# Fitting a minibinder to a TFIIS-type domain-containing protein

This site on a TFIIS-type domain-containing protein from Pseudomonadota poses a mixed chemical problem. A largely nonpolar helix lies beside strands and loops, with arginines among the hydrophobic side chains, so a binder must cover greasy surface while accommodating charge. Ours is a helical minibinder of 67 residues. Every structure and binding outcome here comes from prediction, not measurement.

Target sequence: MKQTLSYWLDSVNVIRRVDEDWDRSMDSENWTDRAASQSIIGKPLFDFICDDVTRMYIATMLESVRVLPRTLFRPYRCDTPDFKRFMMMTVTPEDDGLVRVSHELLRTEPMAKKTSFKTVSPTEQSASAAFQSRMAILGTHFIRCSLCNRIRKVGQNDWQEADSVAVTSEAIRVVYGLCPRCMQ

Starting binder: SREERFERALLRVAAAFRRWQRDGGSSRASARELREAWREVFRIGAVRLRRYGLDVDEVRAFLRELR

Co-folded model of the target and the binder:
């Protein structure tokens, strides 16, 4: 079953409108994000994006369609631990000065192994011991591509599907980047 | 590339830090190696540390105490 979710942004990227059936779509298992329309309309899109790499990429797409009006298409992955989820993002400038962003689930494939991630990041109130623990494991984590979800080890160049990694049953510790394929 | 050099420098820090810990945190030789490994990371570009879950100010505070 294919589903599409859309939202509309004003010139400063505030969400002004969502699909008429947004709340029903959010209750389905097709989407991993859970946000009622009442809680997001009137708020900046970027309040809902935690990753700086993703934020920068989306900002560039939005600026691009405003400067040179055309529809942009970007395939990406929005996986769950059990499923690879192949997505299409569409960014379309509209006549009323809004930009429509649409997300469509194209297909799913089962993961070979249940795959979960844990983001490695500084904490606001890190104790000295917590800092030293992060230093001790530096280089044992992966870089995860924000768009295609492939990963590589720090210091290595081989990008691979996350469910093929030999580490099993534990969350894969990651930081975010963009792989050469997704940087075009 | 600069990114590859940075990641190699980070891996040297990780290895030097583990040696310093193994020495009980009191060896001047391993503390010197750890400081030198960090110097290379800062030379390449400490702004990159945030991407790897490290805060520059925490690193500087640690190095100040390292003696």
């Amino acid at each position: 079953m294919k589903q599409t979710l859309s939202y509309w942004l004003d010139s400063v990227n505030v969400i002004r409108r969502v699909d008429e059936d947004w709340d029903r779509s959010m209750d389905s298992e097709n989407w991993t994000d859970r946000a009622a329309s009442q809680s997001i309309i009137g708020k900046p899109l970027f309040d809902f994006i935690c990753d700086d790499v993703t934020r920068m990429y989306i900002a560039t797409m939005l600026e691009s369609v405003r400067v040179l009006p055309r529809t942009l298409f970007r395939p990406y992955r929005c996986d769950t631990p059990d499923f690879k989820r192949f997505m299409m993002m569409t960014v379309t400038p509209e006549d009323d000065g809004l930009v429509r962003v649409s997300h469509e689930l194209l297909r799913t494939e089962p993961m070979a192994k249940k795959t979960s991630f844990k983001t490695v990041s500084p904490t606001e109130q890190s104790a000295s011991a917590a800092f030293q623990s992060r230093m001790a494991i530096l280089g044992t984590h992966f870089i995860r591509c924000s768009l295609c979800n492939r990963i590589r080890k720090v210091g290595q160049n081989d990008w691979q599907e996350a469910d093929s990694v030999a580490v099993t049953s534990e969350a894969i510790r990651v930081v975010y980047g963009l792989c050469p394929r997704c940087m075009q | 590339s600069r990114e590859e050099r940075f990641e190699r420098a980070l891996l040297r820090v990780a290895a030097a830090f583990r040696r310093w810990q193994r020495d009980g945190g009191s060896s001047r030789a391993s503390a010197r190696e750890l400081r030198e490994a960090w110097r290379e990371v800062f030379r390449i570009g400490a702004v990159r540390l945030r991407r790897y879950g490290l805060d520059v100010d925490e690193v500087r505070a640690f190095l100040r105490e390292l003696r």

Each mutant carries substitutions in the binder and is compared with the parent sequence, the best design up to that point.

## Helix 1 and the target's strands

The first mutant is E3R+L11F. In the parent, E3 forms a salt bridge with target R152, and L11 rests against target G139. Predicted affinity following the pair turns out lower, and the model cannot place the mutant reliably. Arginine may repel its former partner, or phenylalanine may crowd the site; the two effects cannot be separated.

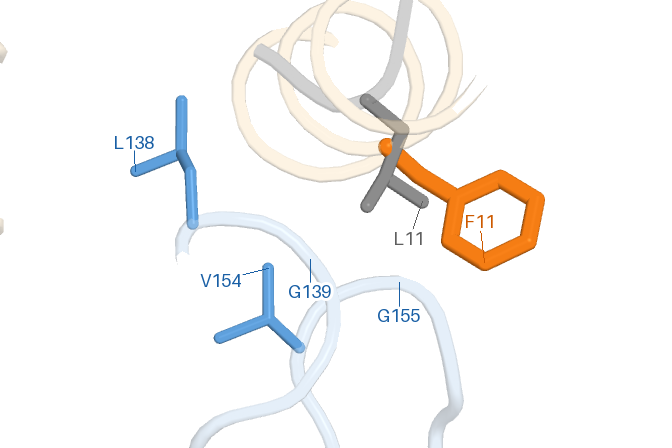
L11F near target L138, G139, V154 and G155, with the old side chain gray, the new one orange and target residues blue. In every panel, a dashed line is a polar contact in that particular model; the text goes by what most predictions agree on, which may be fewer bonds.

Next comes E7A+F62D. E7 pairs with target R152, leans on V154 and hydrogen-bonds to the G155 backbone, while F62, in binder helix 4, covers target F131, Q132 and M135. This is likely a poorer binder than the parent, again without a dependable pose. Removing a salt bridge and putting a charge on nonpolar surface are both plausible causes.

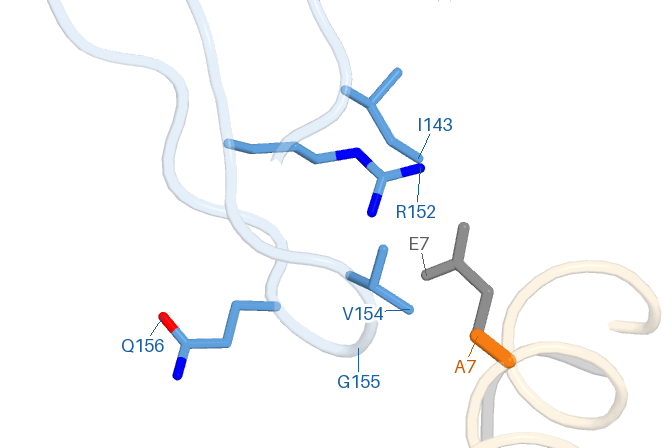
E7A, laid onto the parent's pose, near target R152, V154 and G155.

## Facing the target's nonpolar helix

W38F changes a tryptophan in binder helix 2 that lies against target M135. Our model estimates that it boosts binding greatly, and it becomes the parent. F38 still meets that methionine, which gains contact with binder L54 and loses close contact with binder V13. The smaller ring may let its neighbors settle better, although these modest changes hardly explain so large a gain.

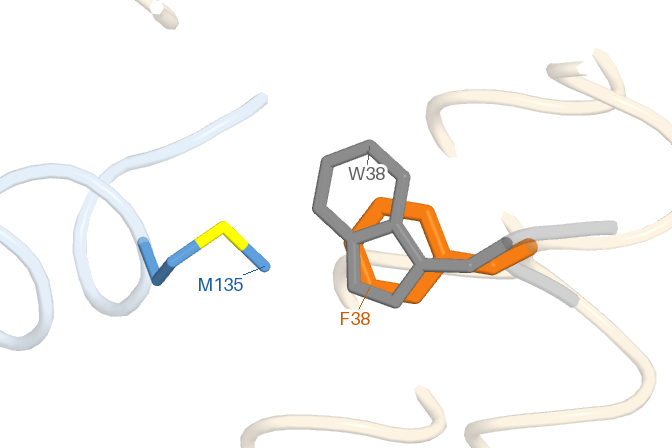
W38F beside target M135.

In E4D+A14S, the original E4 only grazes target N157, whereas A14 sits against target L138. What the pair produces is weaker predicted binding. D4 remains peripheral, and S14 just brushes target M135, A136 and L138. A hydroxyl may be unwelcome in these nonpolar surroundings, but the aspartate could also contribute.

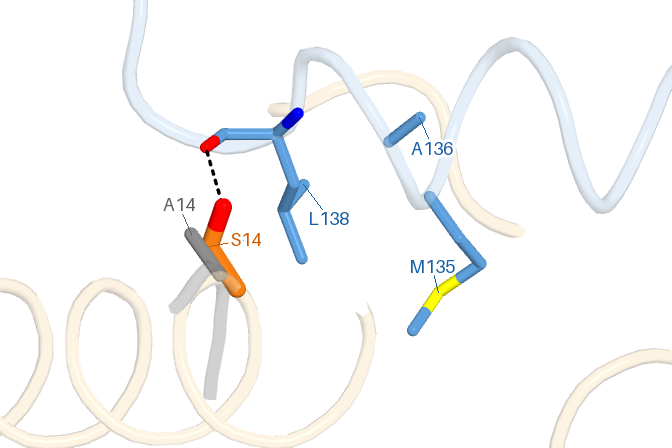
A14S near target M135, A136 and L138.

V13A+A14I+V59A alters three neighbors of the same helix: V13 skims target M135 and L138, A14 contacts L138, and V59 contacts F131. Computed affinity turns out higher, and all three substitutions are carried forward. I14 and A59 keep their positions' partners, while A13 only brushes target M135.

The pose also shifts. Binder E3, F38 and R50 now reach target P180, F131 and M56, respectively. Binder L10 leaves target L138, L11 leaves target G139, and G53 loses a backbone hydrogen bond to target R134. Bulk seems usefully redistributed, though this mutant alone cannot assign credit.

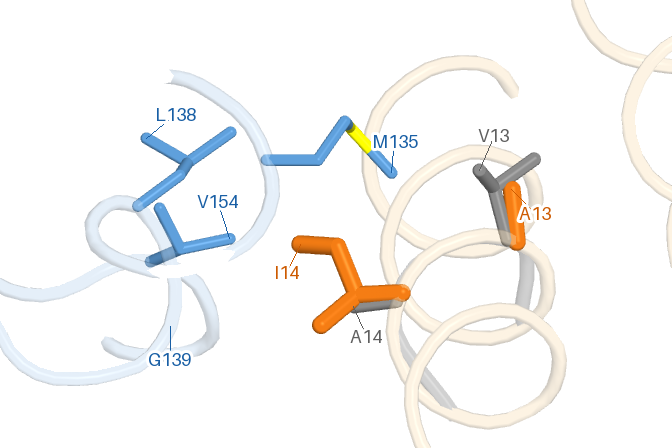
A14I and V13A near target M135, L138, G139 and V154, with the old binder laid onto the new pose.

F38W restores tryptophan where phenylalanine now touches target F131 and M135. The result is likely a poorer binder than the parent. W38 keeps both partners and binder I14 gains target M135, but binder F17 loses target A136 and binder L54 loses target F131. Both comparisons at position 38 suggest that the larger ring disturbs the packing around it.

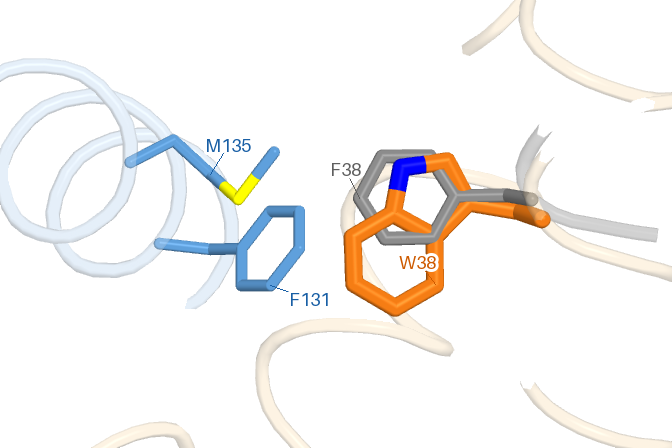
F38W beside target F131 and M135.

## The rim of the interface

S26R changes a loop serine that has no lasting contact with the target. Our model estimates that binding is essentially unchanged, so the parent stays. The arginine finds no steady partner either, presumably because it lies too far away.

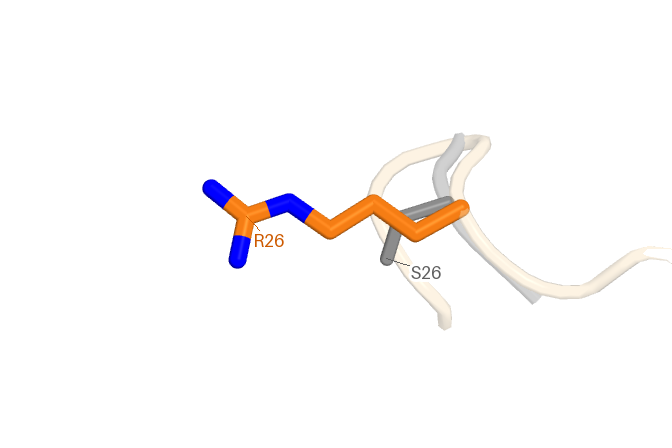
S26R, with no target residue close enough to draw.

R50Q replaces a helix 3 arginine that lies along target M56. It produces about the same predicted binding and is not kept. Glutamine preserves that contact, although binder A61 loses target S128. The interaction probably depends more on the side chain's carbon stem than on its charge.

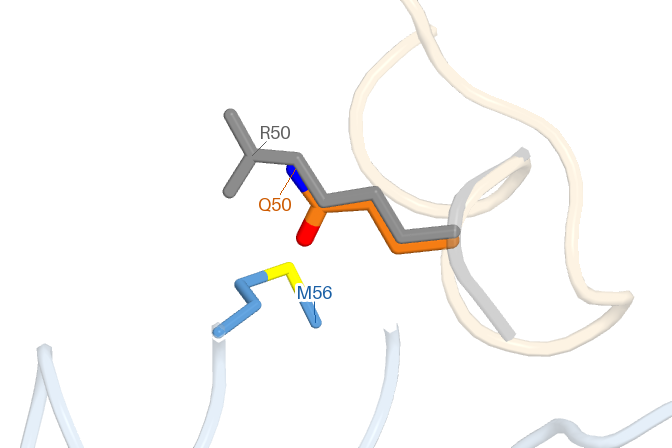
R50Q beside target M56.

E3K reverses the charge of a glutamate that now rests on target P180. Predicted affinity turns out far lower. K3 has no stable partner, and binder R50 and A61 lose target M56 and S128. The backbone hydrogen bond between binder R51 and target L178 also disappears. Positive charge may be unfavorable near target R152, this position's original partner, which would fit the earlier E3R-containing mutant too.

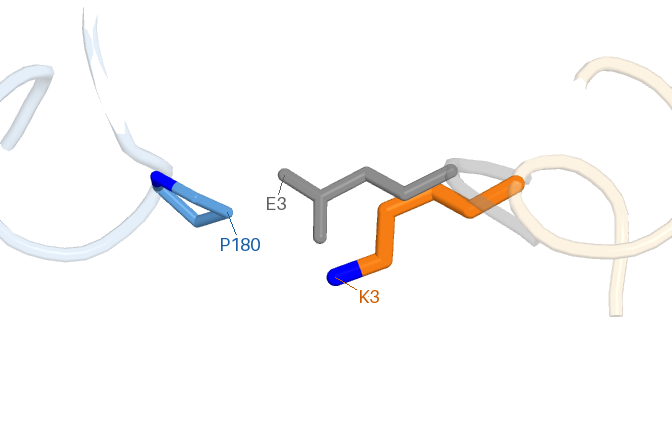
E3K near target P180.

L11A shortens a leucine that now lies against target V154 and G155. This is likely a poorer binder than the parent. Alanine scarcely reaches either residue. Binder I14 picks up target V154, but binder E7 loses both that contact and its hydrogen bond to target G155, and A61 again loses target S128. Leucine's reach probably helps seat helix 1 here.

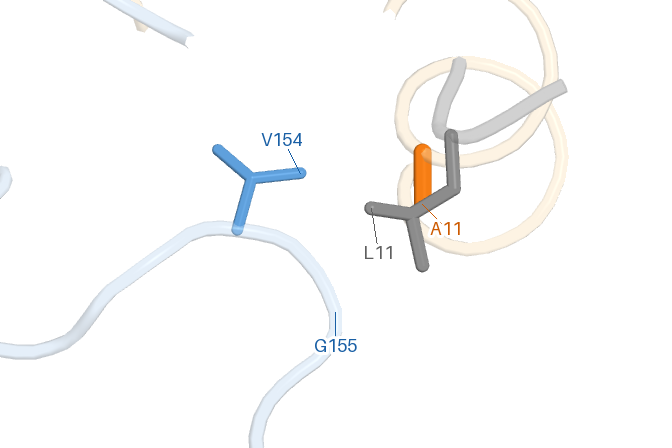
L11A near target V154 and G155.

## Around target F131 and L138

L54V+E58I+F62T changes three residues that all touch target F131. L54 also contacts target R134, M135 and L138. E58 lies against target A127 and A130 and forms a salt bridge with R134, while F62 reaches target S128 and Q132. Our model estimates that the trio diminishes binding sharply, and it finds no trustworthy pose. Lost nonpolar coverage, the missing charge pair and β-branched residues in helix 4 could each contribute.

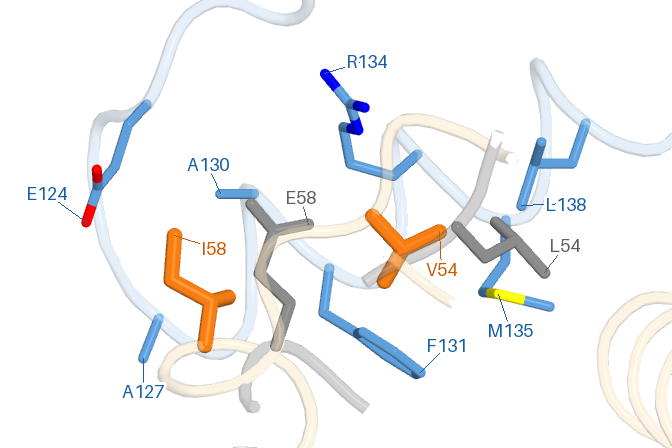
E58I and L54V near target A127, A130, F131, R134, M135 and L138.

I14A trims the isoleucine that contacts target L138. What it produces is much weaker predicted binding. Alanine makes only glancing contact with target M135 and L138. Binder L10 moves onto L138, but binder L54 comes off it, E3 leaves target P180, and R51 loses its bond to target L178. This single reversal suggests that I14 fills an important space and contributed to the earlier triple mutant's gain.

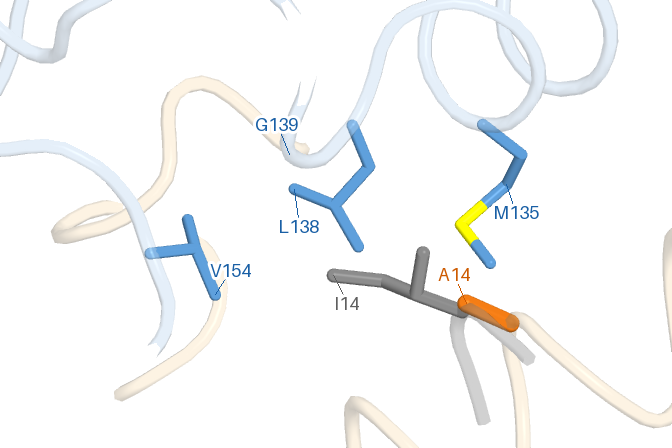
I14A near target M135, L138, G139 and V154.

## Helices 1 and 3 across the site

R18L+R51Y replaces two arginines. R18 touches target G139 and hydrogen-bonds to its backbone; R51 makes its backbone bond to target L178 and leans on M183. Computed affinity turns out much higher, and this mutant becomes the parent. L18 still meets target G139, without the hydrogen bond. Y51 retains both of its position's interactions and adds packing against target L178.

Elsewhere, binder E3 gains target M183, E4 gains target P180, and E7 hydrogen-bonds to target W159. E7 gives up target V154 and G155, and binder Y52 also leaves V154. Better nonpolar coverage or reduced positive charge could explain the gain, but neither substitution is tested alone.

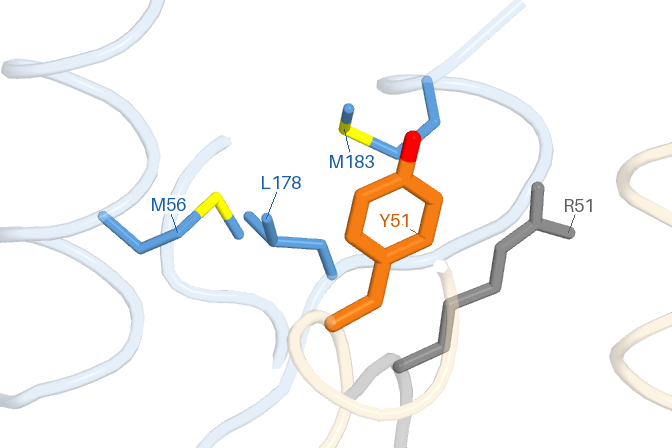
R51Y near target M56, L178 and M183.

I14V removes one carbon from a side chain now touching target M135 and L138. The mutant is likely on par with the parent, which is retained. Valine keeps both contacts, while binder E7, L11 and L18 add packing against target W159, R152 and T140, respectively. Valine apparently supplies enough bulk where alanine does not.

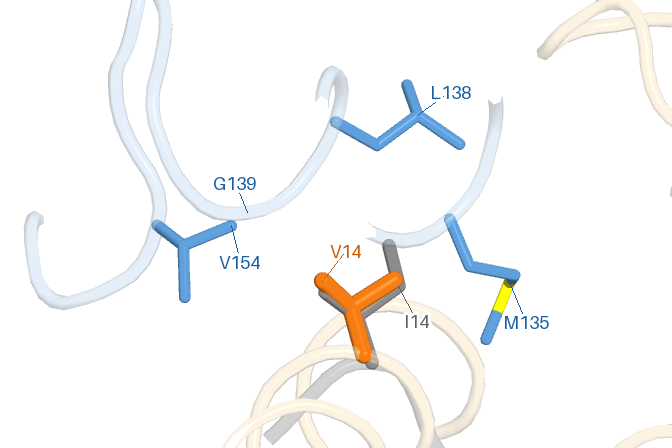
I14V near target M135, L138, G139 and V154.

F17M replaces a ring lying across target Q132, M135 and A136. Our model estimates that it diminishes binding. Methionine trades target A136 for F131. Binder E7, L10 and L11 gain contacts, but E3 and E4 lose target P180, and E3 also loses target M183. A rigid ring may hold helix 1 in place better than a flexible chain.

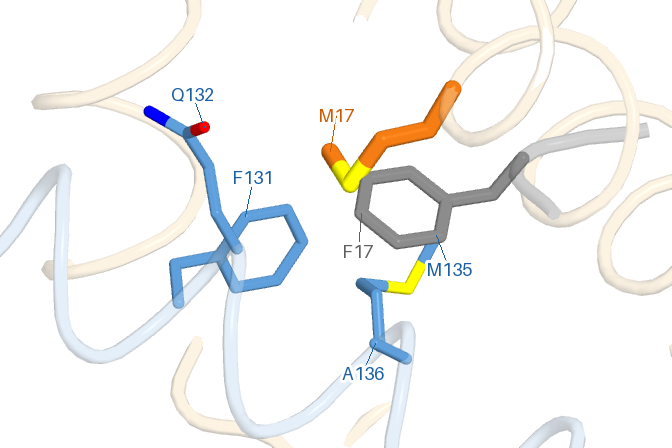
F17M near target F131, Q132, M135 and A136.

## What the target asks of a binder

The best design carries V13A+A14I+R18L+W38F+R51Y+V59A. It has a confidently modelled interface and is predicted to bind far better than the starting binder.

Final binder: SREERFERALLRAIAAFLRWQRDGGSSRASARELREAFREVFRIGAVRLRYYGLDVDEARAFLRELR

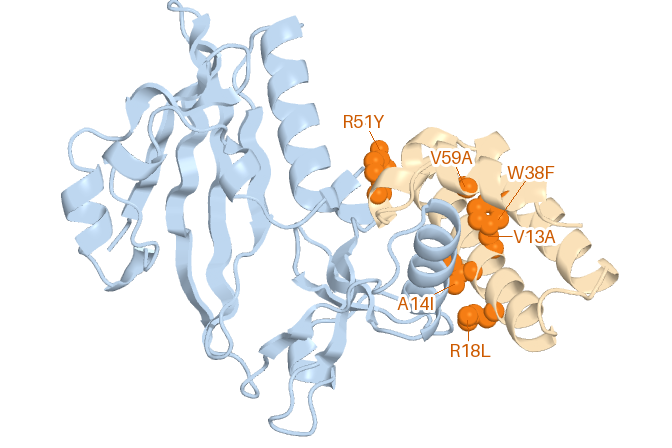
The final complex, with the target pale blue, the binder pale orange and side chains that differ from the start as orange spheres.

The predictions favor well-fitted nonpolar coverage of target F131, M135 and L138. On the binder, that means isoleucine or valine at 14, phenylalanine over methionine at 17, and phenylalanine over tryptophan at 38. L54, E58 and F62 complete this patch, although they are changed only in combinations.

Around it, the predictions favor leucine over alanine at binder position 11, and L18 together with Y51, which meet target G139 and the L178/M183 surface. Glutamate suits position 3, near target P180, and the best design retains E7 for its salt bridge with target R152. Binder positions 26 and 50 tolerate the substitutions tried.

The changes to avoid, on these predictions, are positive charge at position 3, alanine at 11 or 14 in the repacked interface, and dismantling the group of side chains that covers target F131.